# Designing a minibinder for the Mut7-C RNAse domain-containing protein of Fervidicoccus fontis

Target sequence: MEKRFIVDCMLGNVARYLRILGYDTLYEIDISDDEIIEKAKKEDRIIITKDNLLWKKALSDGANAFLVKKSYSNTKDILCELKKNGLISLKFSPHNSRCPLCNGKLMISINQPLLKIHKNSEMRVYFVCQSCGNIYWIGKHFKNILKTLEDAEYEANRT

Starting binder sequence: QQNYDLYYVDEEVLKEVLEAIKNKKPDEILPLAEIDDGNFKIKLIVVFKDDKPIPYAIFYYKGEPFVFEIKKQ

The two are predicted to dock like this:
């Protein structure tokens, strides 16, 4: 079974990448430590946090928690650490991605202009969230996300 | 403009489509369109099975193919 996560408020960009990788990941800005621990235990989620006190309390209360090194501030280094510790794979799968905003499942759709005999039509491919309806066009931003994942995987495998 | 949804195929269909593409049987495959971005490639094709046309989208990422059946919204 694929691991599920809950991420503290400091790690919102990590939560977005985990969702893109296909992991069911909870993230809420105004959630209390007690509620994080309660959800983690109830739903069998791993807590990802930079907060030493939350991490200690979570382990004491019988929740699963991972403490990110405090010196890591960029998303690539944190993703690399999660991979090295066996928590995630950094392999992107376009059929298993999740909405970075709402955690809903994504579907791929194609927008094709009017059918023509010739090949001049521009095809547009996008992800659509089945929960919130947000649309993510496959373009430069998507490519930057893939590059970050590839760089993190390269660093994780180098050591 | 027309929108089409992509449904990931099961393992049996995946193997059949990839084998048909590998063997490049011209009576069985009609290429329709392609996006090649350098990082990923998406091909639209029709595979003929028992003379019935079935449209697929093949999403290539890092050389790995992911096969989807195309259905009109």
């Amino acid at each position: 079974m694929e691991k599920r996560f809950i991420v503290d408020c400091m790690l919102g960009n990590v939560a977005r990448y985990l969702r893109i990788l296909g992991y069911d990941t909870l993230y809420e800005i105004d959630i209390s430590d007690d509620e994080i621990i309660e959800k983690a235990k109830k739903e069998d989620r791993i807590i990802i946090t930079k907060d030493n006190l939350l991490w200690k309390k979570a382990l004491s209360d019988g929740a699963n928690a991972f403490l990110v090194k405090k010196s890591y501030s960029n998303t690539k280094d944190i993703l690399c650490e999660l991979k090295k510790n066996g928590l995630i794979s950094l392999k992107f799968s376009p059929h298993n991605s999740r909405c970075p905003l709402c955690n809903g499942k994504l579907m791929i759709s194609i927008n094709q202009p009017l059918l023509k005999i010739h090949k001049n039509s521009e095809m547009r491919v996008y992800f659509v969230c089945q929960s919130c309806g947000n649309i993510y066009w496959i373009g430069k931003h998507f490519k930057n996300i893939l590059k970050t994942l590839e760089d993190a995987e390269y660093e994780a495998n180098r050591t | 403009q027309q929108n089409y949804d992509l449904y990931y195929v099961d393992e049996e269909v995946l193997k059949e489509v990839l084998e048909a593409i590998k063997n490049k049987k011209p009576d069985e495959i009609l290429p329709l369109a392609e996006i090649d971005d350098g990082n990923f490639k998406i091909k639209l094709i029709v595979v003929f099975k028992d003379d019935k046309p079935i449209p697929y989208a093949i999403f290539y990422y890092k050389g790995e193919p992911f096969v989807f059946e195309i259905k009109k919204q």

Every structure and effect on binding described here is a computed prediction, and none has been measured.

## 1. Leucine in place of Tyr8, phenylalanine in place of Pro31

The binder's Tyr8, on its first strand, rests against target His95, while its Pro31 makes no lasting target contact. Would you keep this design or drop it?

Result: Drop it; predicted binding suffers, so the starting sequence remains the working design. Leu8 still meets His95 and Phe31 gains no steady partner. Histidine may prefer an aromatic neighbour, or losing proline may disturb the binder's second strand.

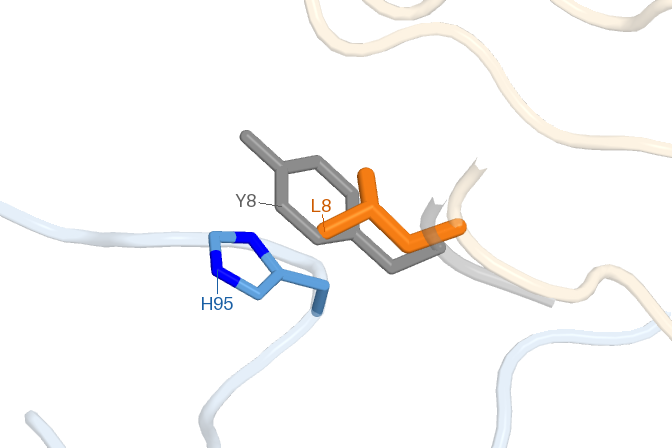
Leucine in place of Tyr8 near His95, with the old side chain gray, the new one orange and target residues blue. Each close-up shows one of several predicted models, with close polar atoms joined by dashes; a bond that most other predictions lack is treated as absent in the text.

## 2. Asparagine in place of Asp5, arginine in place of Glu64

Binder Asp5 lies against target Met107 and hydrogen-bonds to Ser109. On the binder's fifth strand, Glu64 forms a salt bridge with target Lys91. What is the expected effect on binding?

Result: Little or none is expected, and the working design stands. Asn5 preserves aspartate's contacts without its charge. Arg64 only grazes target Lys91 and Phe92, which suggests the salt bridge is dispensable.

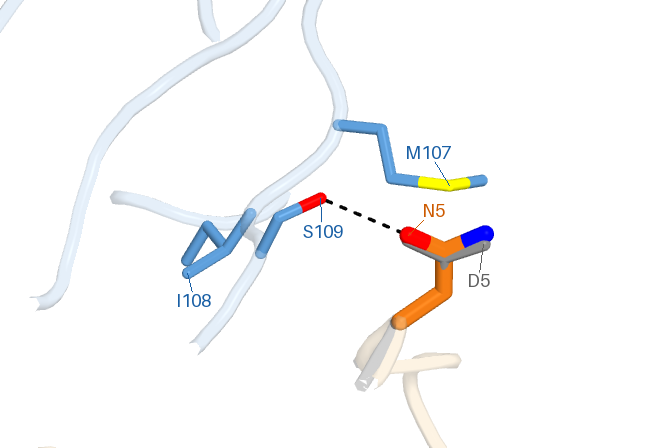
Asparagine in place of Asp5, beside target Met107, Ile108 and Ser109.

## 3. Asparagine in place of Asp5, leucine in place of Phe40

Binder Asp5 contacts target Met107 and Ser109, and Phe40, on the third strand, sits against target Ile138 and Phe142. Is predicted binding increased, decreased or unchanged?

Result: Essentially unchanged, so neither substitution is adopted. Asn5 again preserves the contacts. The smaller Leu40 hardly reaches its partners, but a new hydrogen bond from binder Asn39 to target Glu150 may compensate.

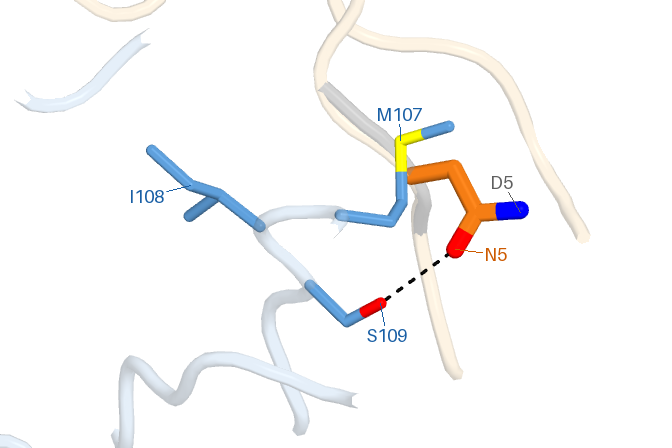
Asparagine in place of Asp5, with target Met107, Ile108 and Ser109.

## 4. Alanine in place of Tyr4, arginine in place of Tyr7

Binder Tyr4 pairs backbone to backbone with target Ile110, and Tyr7 leans on target Met107. Keep or toss?

Result: Toss; predicted binding worsens, and the complex cannot be modelled with confidence. Removing both rings may weaken the strand that pairs with the target, but there are no reliable contacts to confirm this.

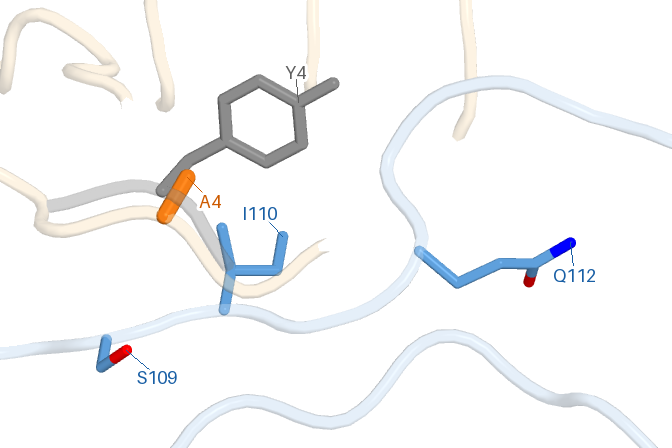
Alanine in place of Tyr4, near target Ser109, Ile110 and Gln112.

## 5. Leucine in place of Asn3, valine in place of Asp37

Binder Asn3 hydrogen-bonds to target Asn111 and Tyr126. Asp37, on the second strand, forms a salt bridge with target Lys143. Does predicted binding go down?

Result: No, it goes up, and this becomes the working design. Leu3 packs against Asn111 and Tyr126, while Val37 settles among target Met123, Val125 and Ile138. Binder Tyr4 and Leu32 also reach target Leu114. Burying nonpolar surface probably outweighs the lost polar bonds, though neither substitution can be credited alone.

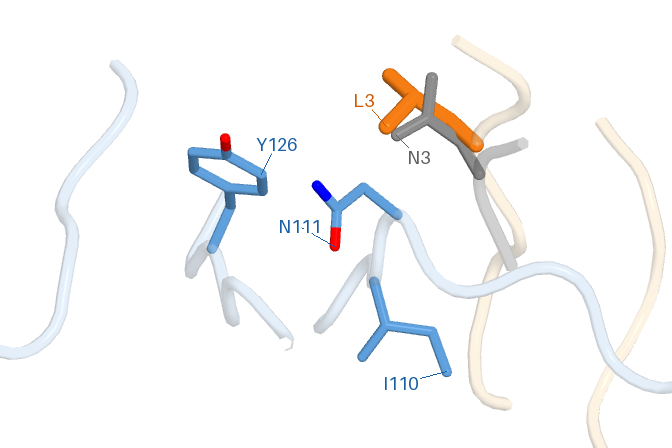
Leucine in place of Asn3, beside target Ile110, Asn111 and Tyr126.

## 6. Tryptophan in place of Leu44, methionine in place of Pro55

Binder Leu44, on the third strand, only brushes target Ile117 and Met123. Pro55, on the fourth, touches target Leu114. Would you keep this design or drop it?

Result: Drop it; binding is predicted to suffer. Trp44 spreads across target Ile110, Gln112, Ile117 and Met123, but Met55 shifts to Leu115 and binder Tyr4 loses Leu114. The added bulk may disrupt the packing around that leucine.

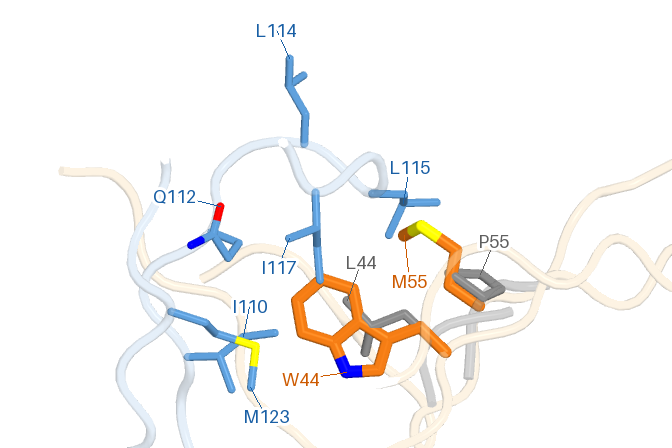
Tryptophan in place of Leu44 and methionine in place of Pro55, among target Ile110, Gln112, Leu114, Leu115, Ile117 and Met123.

## 7. Glutamate in place of Leu30, arginine in place of Glu64

Binder Leu30, on the second strand, has no steady target partner, and Glu64 pairs with target Lys91. What effect on binding would you expect?

Result: Binding is expected to improve, and both substitutions enter the working design. Arg64 hydrogen-bonds to target Ser93 and the backbone of Phe92, while Glu30 stays out of contact. Arginine brought no gain in design 2, so the benefit may depend on Glu30 or on design 5's substitutions.

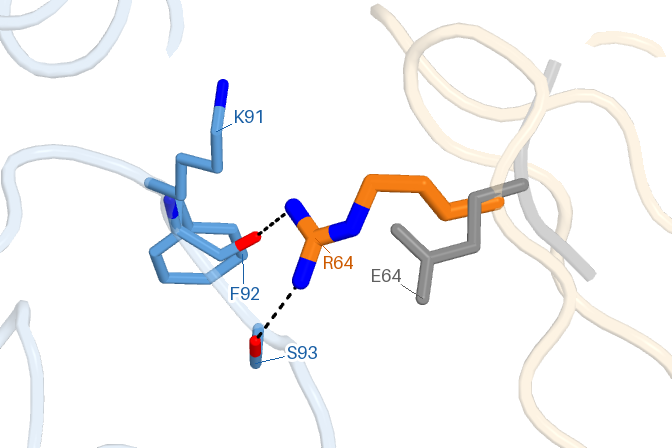
Arginine in place of Glu64, beside target Lys91, Phe92 and Ser93.

## 8. Leucine in place of Tyr4, valine in place of Phe40

Binder Tyr4 now covers target Gln112, Pro113 and Leu114, and Phe40 contacts target Phe92, Pro94, Ile138 and Phe142. Does predicted binding increase, decrease or stay unchanged?

Result: It decreases, so the working design stays. Leu4 keeps the backbone pairing but packs only against target Ile110, and Val40 scarcely reaches Phe142 and Leu146. Either side chain may be too small for its site.

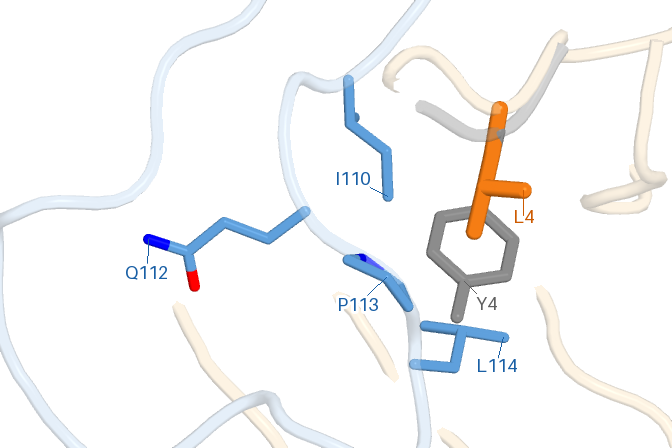
Leucine in place of Tyr4, near target Ile110, Gln112, Pro113 and Leu114.

## 9. Isoleucine in place of Leu3, valine in place of Leu6

Binder Leu3 rests on target Asn111 and Tyr126. Leu6 pairs with the backbone of target Ile108 and packs against Ile108 and Ile110. Keep or toss?

Result: Toss; predicted binding is much worse. Val6 retains leucine's partners, but Ile3 loses Tyr126, and binder Tyr4 slips off target Gln112 and Pro113. Branching next to the backbone may change how this strand sits.

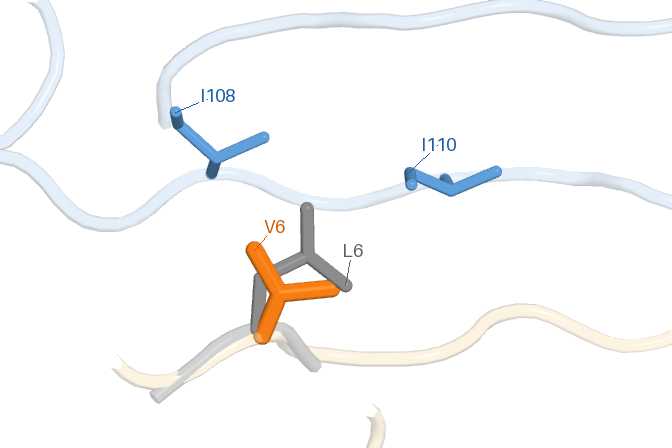
Valine in place of Leu6, against target Ile108 and Ile110.

## 10. Glutamine in place of Leu3, asparagine in place of Tyr8

Binder Leu3 contacts target Asn111 and Tyr126, and Tyr8 contacts target His95. Does predicted binding go down?

Result: Yes, sharply, and the design is set aside. Gln3 leaves both partners and merely skims target Ile110. Asn8 gains hydrogen bonds to His95, including its backbone, but these apparently cannot replace the lost nonpolar packing.

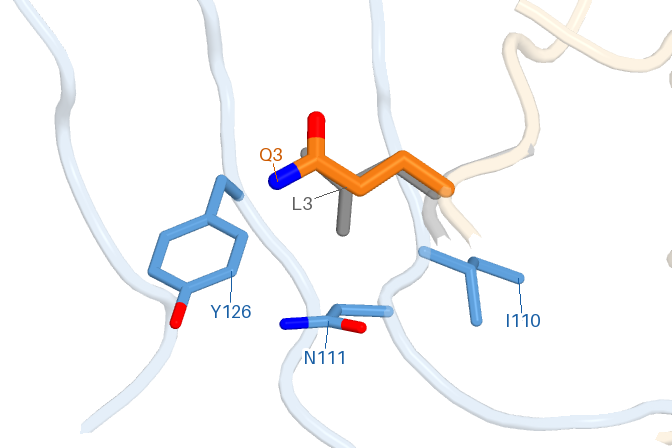
Glutamine in place of Leu3, near target Ile110, Asn111 and Tyr126.

## 11. Phenylalanine in place of Tyr4, valine in place of Leu44

Binder Tyr4 lies over target Gln112, Pro113 and Leu114, and Leu44 now touches target Gln112. Would you keep this design or drop it?

Result: Either way; predicted binding hardly shifts, and the working design is retained. Phe4 holds the backbone pairing and the Leu114 contact, while Val44 just grazes target Met123. Neither the tyrosine hydroxyl nor close packing at binder position 44 seems essential.

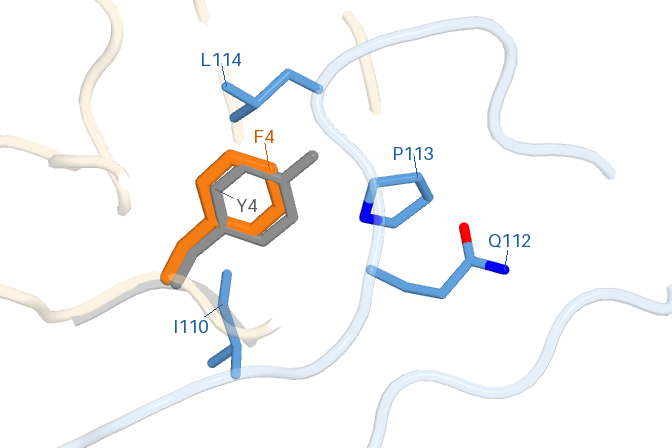
Phenylalanine in place of Tyr4, beside target Ile110, Gln112, Pro113 and Leu114.

## 12. Histidine in place of Ile35, methionine in place of Arg64

Binder Ile35, on the second strand, sits against target Met123, and Arg64 hydrogen-bonds to target Phe92 and Ser93. What is the expected effect on binding?

Result: No appreciable effect is expected, so Ile35 and Arg64 stay. His35 still meets Met123, but Met64 has no lasting contact and binder Tyr61 loses its hydrogen bond to target Glu150. These polar bonds may contribute little, perhaps because water competes for them.

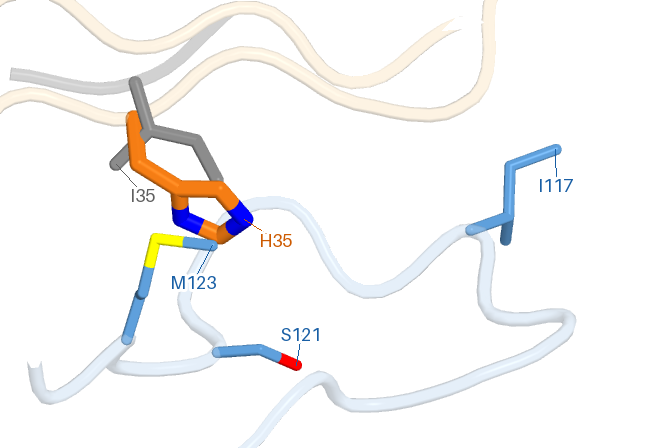
Histidine in place of Ile35, near target Ile117, Ser121 and Met123.

## 13. Leucine in place of Tyr4, leucine in place of Phe66

Binder Tyr4 spans target Gln112 to Leu114. Phe66, on the fifth strand, covers the target loop of Ser93, Pro94 and His95. Is predicted binding increased, decreased or unchanged?

Result: Greatly decreased; the working design stands. Leu4 retains the backbone pairing but packs only against Leu114. Leu66 loses Ser93, and binder Arg64 loses its bond to target Phe92. Flat rings probably cover these loops better, although the two effects cannot be separated.

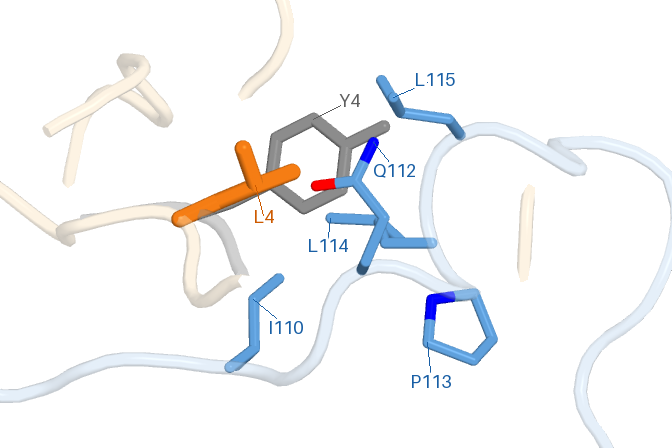
Leucine in place of Tyr4, with target Ile110, Gln112, Pro113, Leu114 and Leu115.

## 14. Glutamate in place of Tyr4, proline in place of Leu32

Binder Tyr4 and Leu32, on the first and second strands, both press against target Leu114. Keep or toss?

Result: Toss; predicted binding worsens greatly, and no trustworthy bound arrangement emerges. Glutamate would put charge beside a nonpolar patch, and proline, lacking a backbone hydrogen-bond donor, could break the second strand. Either might be responsible.

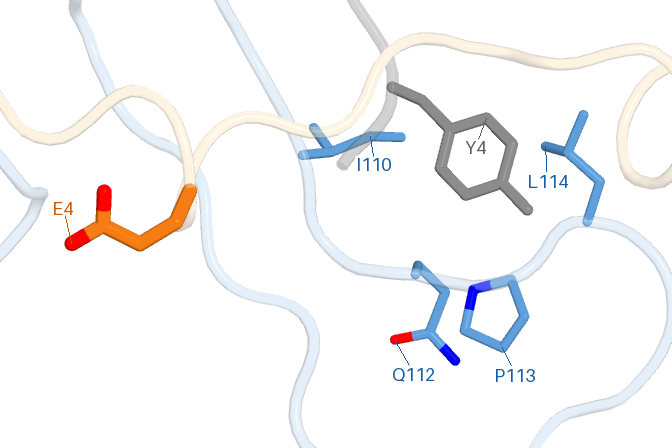
Glutamate in place of Tyr4, overlaid on the earlier design's pose near target Ile110, Gln112, Pro113 and Leu114.

## 15. Glycine in place of Asp5, phenylalanine in place of Ile42

Binder Asp5 contacts target Met107 and Ser109, while Ile42, on the third strand, touches target Met123. Does predicted binding go down?

Result: Yes, by a wide margin, so neither substitution is kept. Gly5 loses the hydrogen bond and most of the packing, and its flexibility may loosen the strand. Phe42 reaches target Ile110, Met123 and Val125, but may crowd its neighbours: binder Val37 loses target Val125 and Phe40 loses target Pro94.

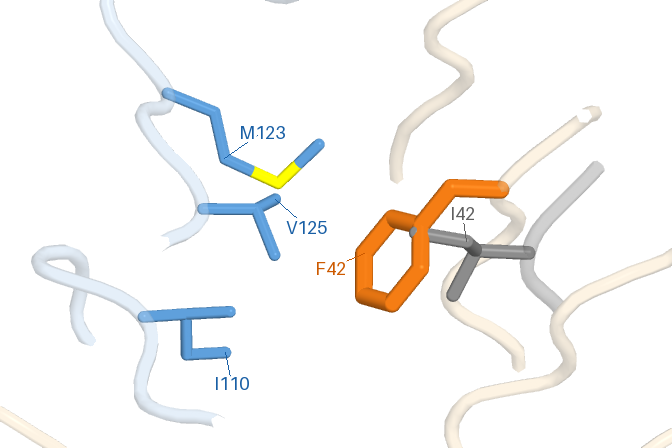
Phenylalanine in place of Ile42, among target Ile110, Met123 and Val125.

## 16. Leucine in place of Phe40, isoleucine in place of Val46

Binder Phe40 lies against target Phe92, Pro94, Ile138 and Phe142. Val46, on the same strand, has no steady target contact. Would you keep this design or drop it?

Result: Keep it; predicted binding improves, making this the working design. Leu40 trades those partners for target Leu146, and Ile46 stays out of contact. Binder Ala33 gains target Met123, and Val37 gains target Gly139 and Lys143. The sheet may seat better, but the contacts do not clearly explain the gain, and Leu40 brought none in design 3.

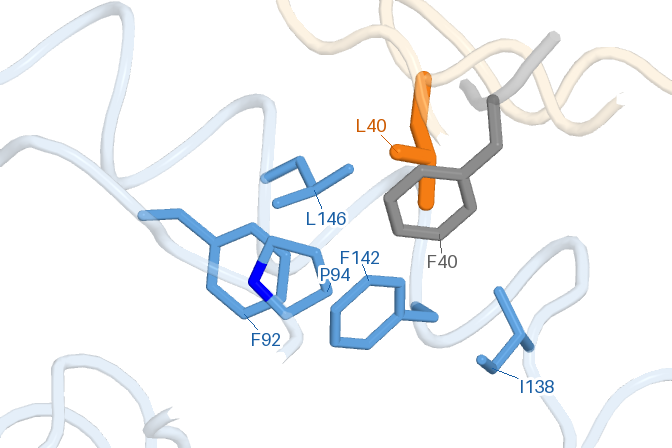
Leucine in place of Phe40, near target Phe92, Pro94, Ile138, Phe142 and Leu146.

## What the target wants from a binder

Design 16 is the best overall, with a confidently modelled interface and far better predicted binding than the start. It carries Leu3, Glu30, Val37, Leu40, Ile46 and Arg64.

Final binder sequence: QQLYDLYYVDEEVLKEVLEAIKNKKPDEIEPLAEIDVGNLKIKLIIVFKDDKPIPYAIFYYKGRPFVFEIKKQ

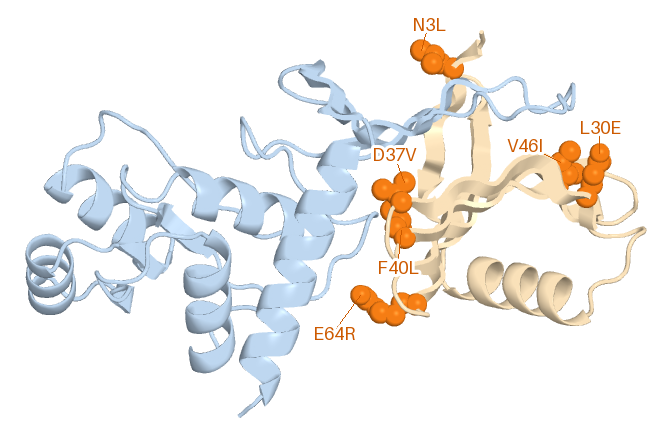
The final complex, with the target pale blue, the binder pale orange and side chains that differ from the start as orange spheres.

The predictions favor a first strand that pairs with the target backbone at Ile108, Ile110 and Gln112. Along this binder strand, they favor leucine at 3 and 6, tyrosine or phenylalanine at 4 to cover target Leu114, and aspartate or asparagine at 5 to bond with target Ser109.

The favored binder also keeps aromatic Tyr8, Phe59, Phe66 and Phe68 around target Pro94 and His95, though Phe59 and Phe68 are untested. Moderately sized nonpolar residues at binder positions 37, 40 and 42 suit the target surface around Val125, Ile138 and Leu146. Binder positions 35 and 64 appear tolerant.

Because substitutions come in pairs, individual blame is uncertain. Still, the predictions argue against removing the ring at binder position 4, 8 or 66, replacing Leu3, putting glycine or proline at 5 or 32, respectively, and forcing large rings into 42 or 44 merely to add contact.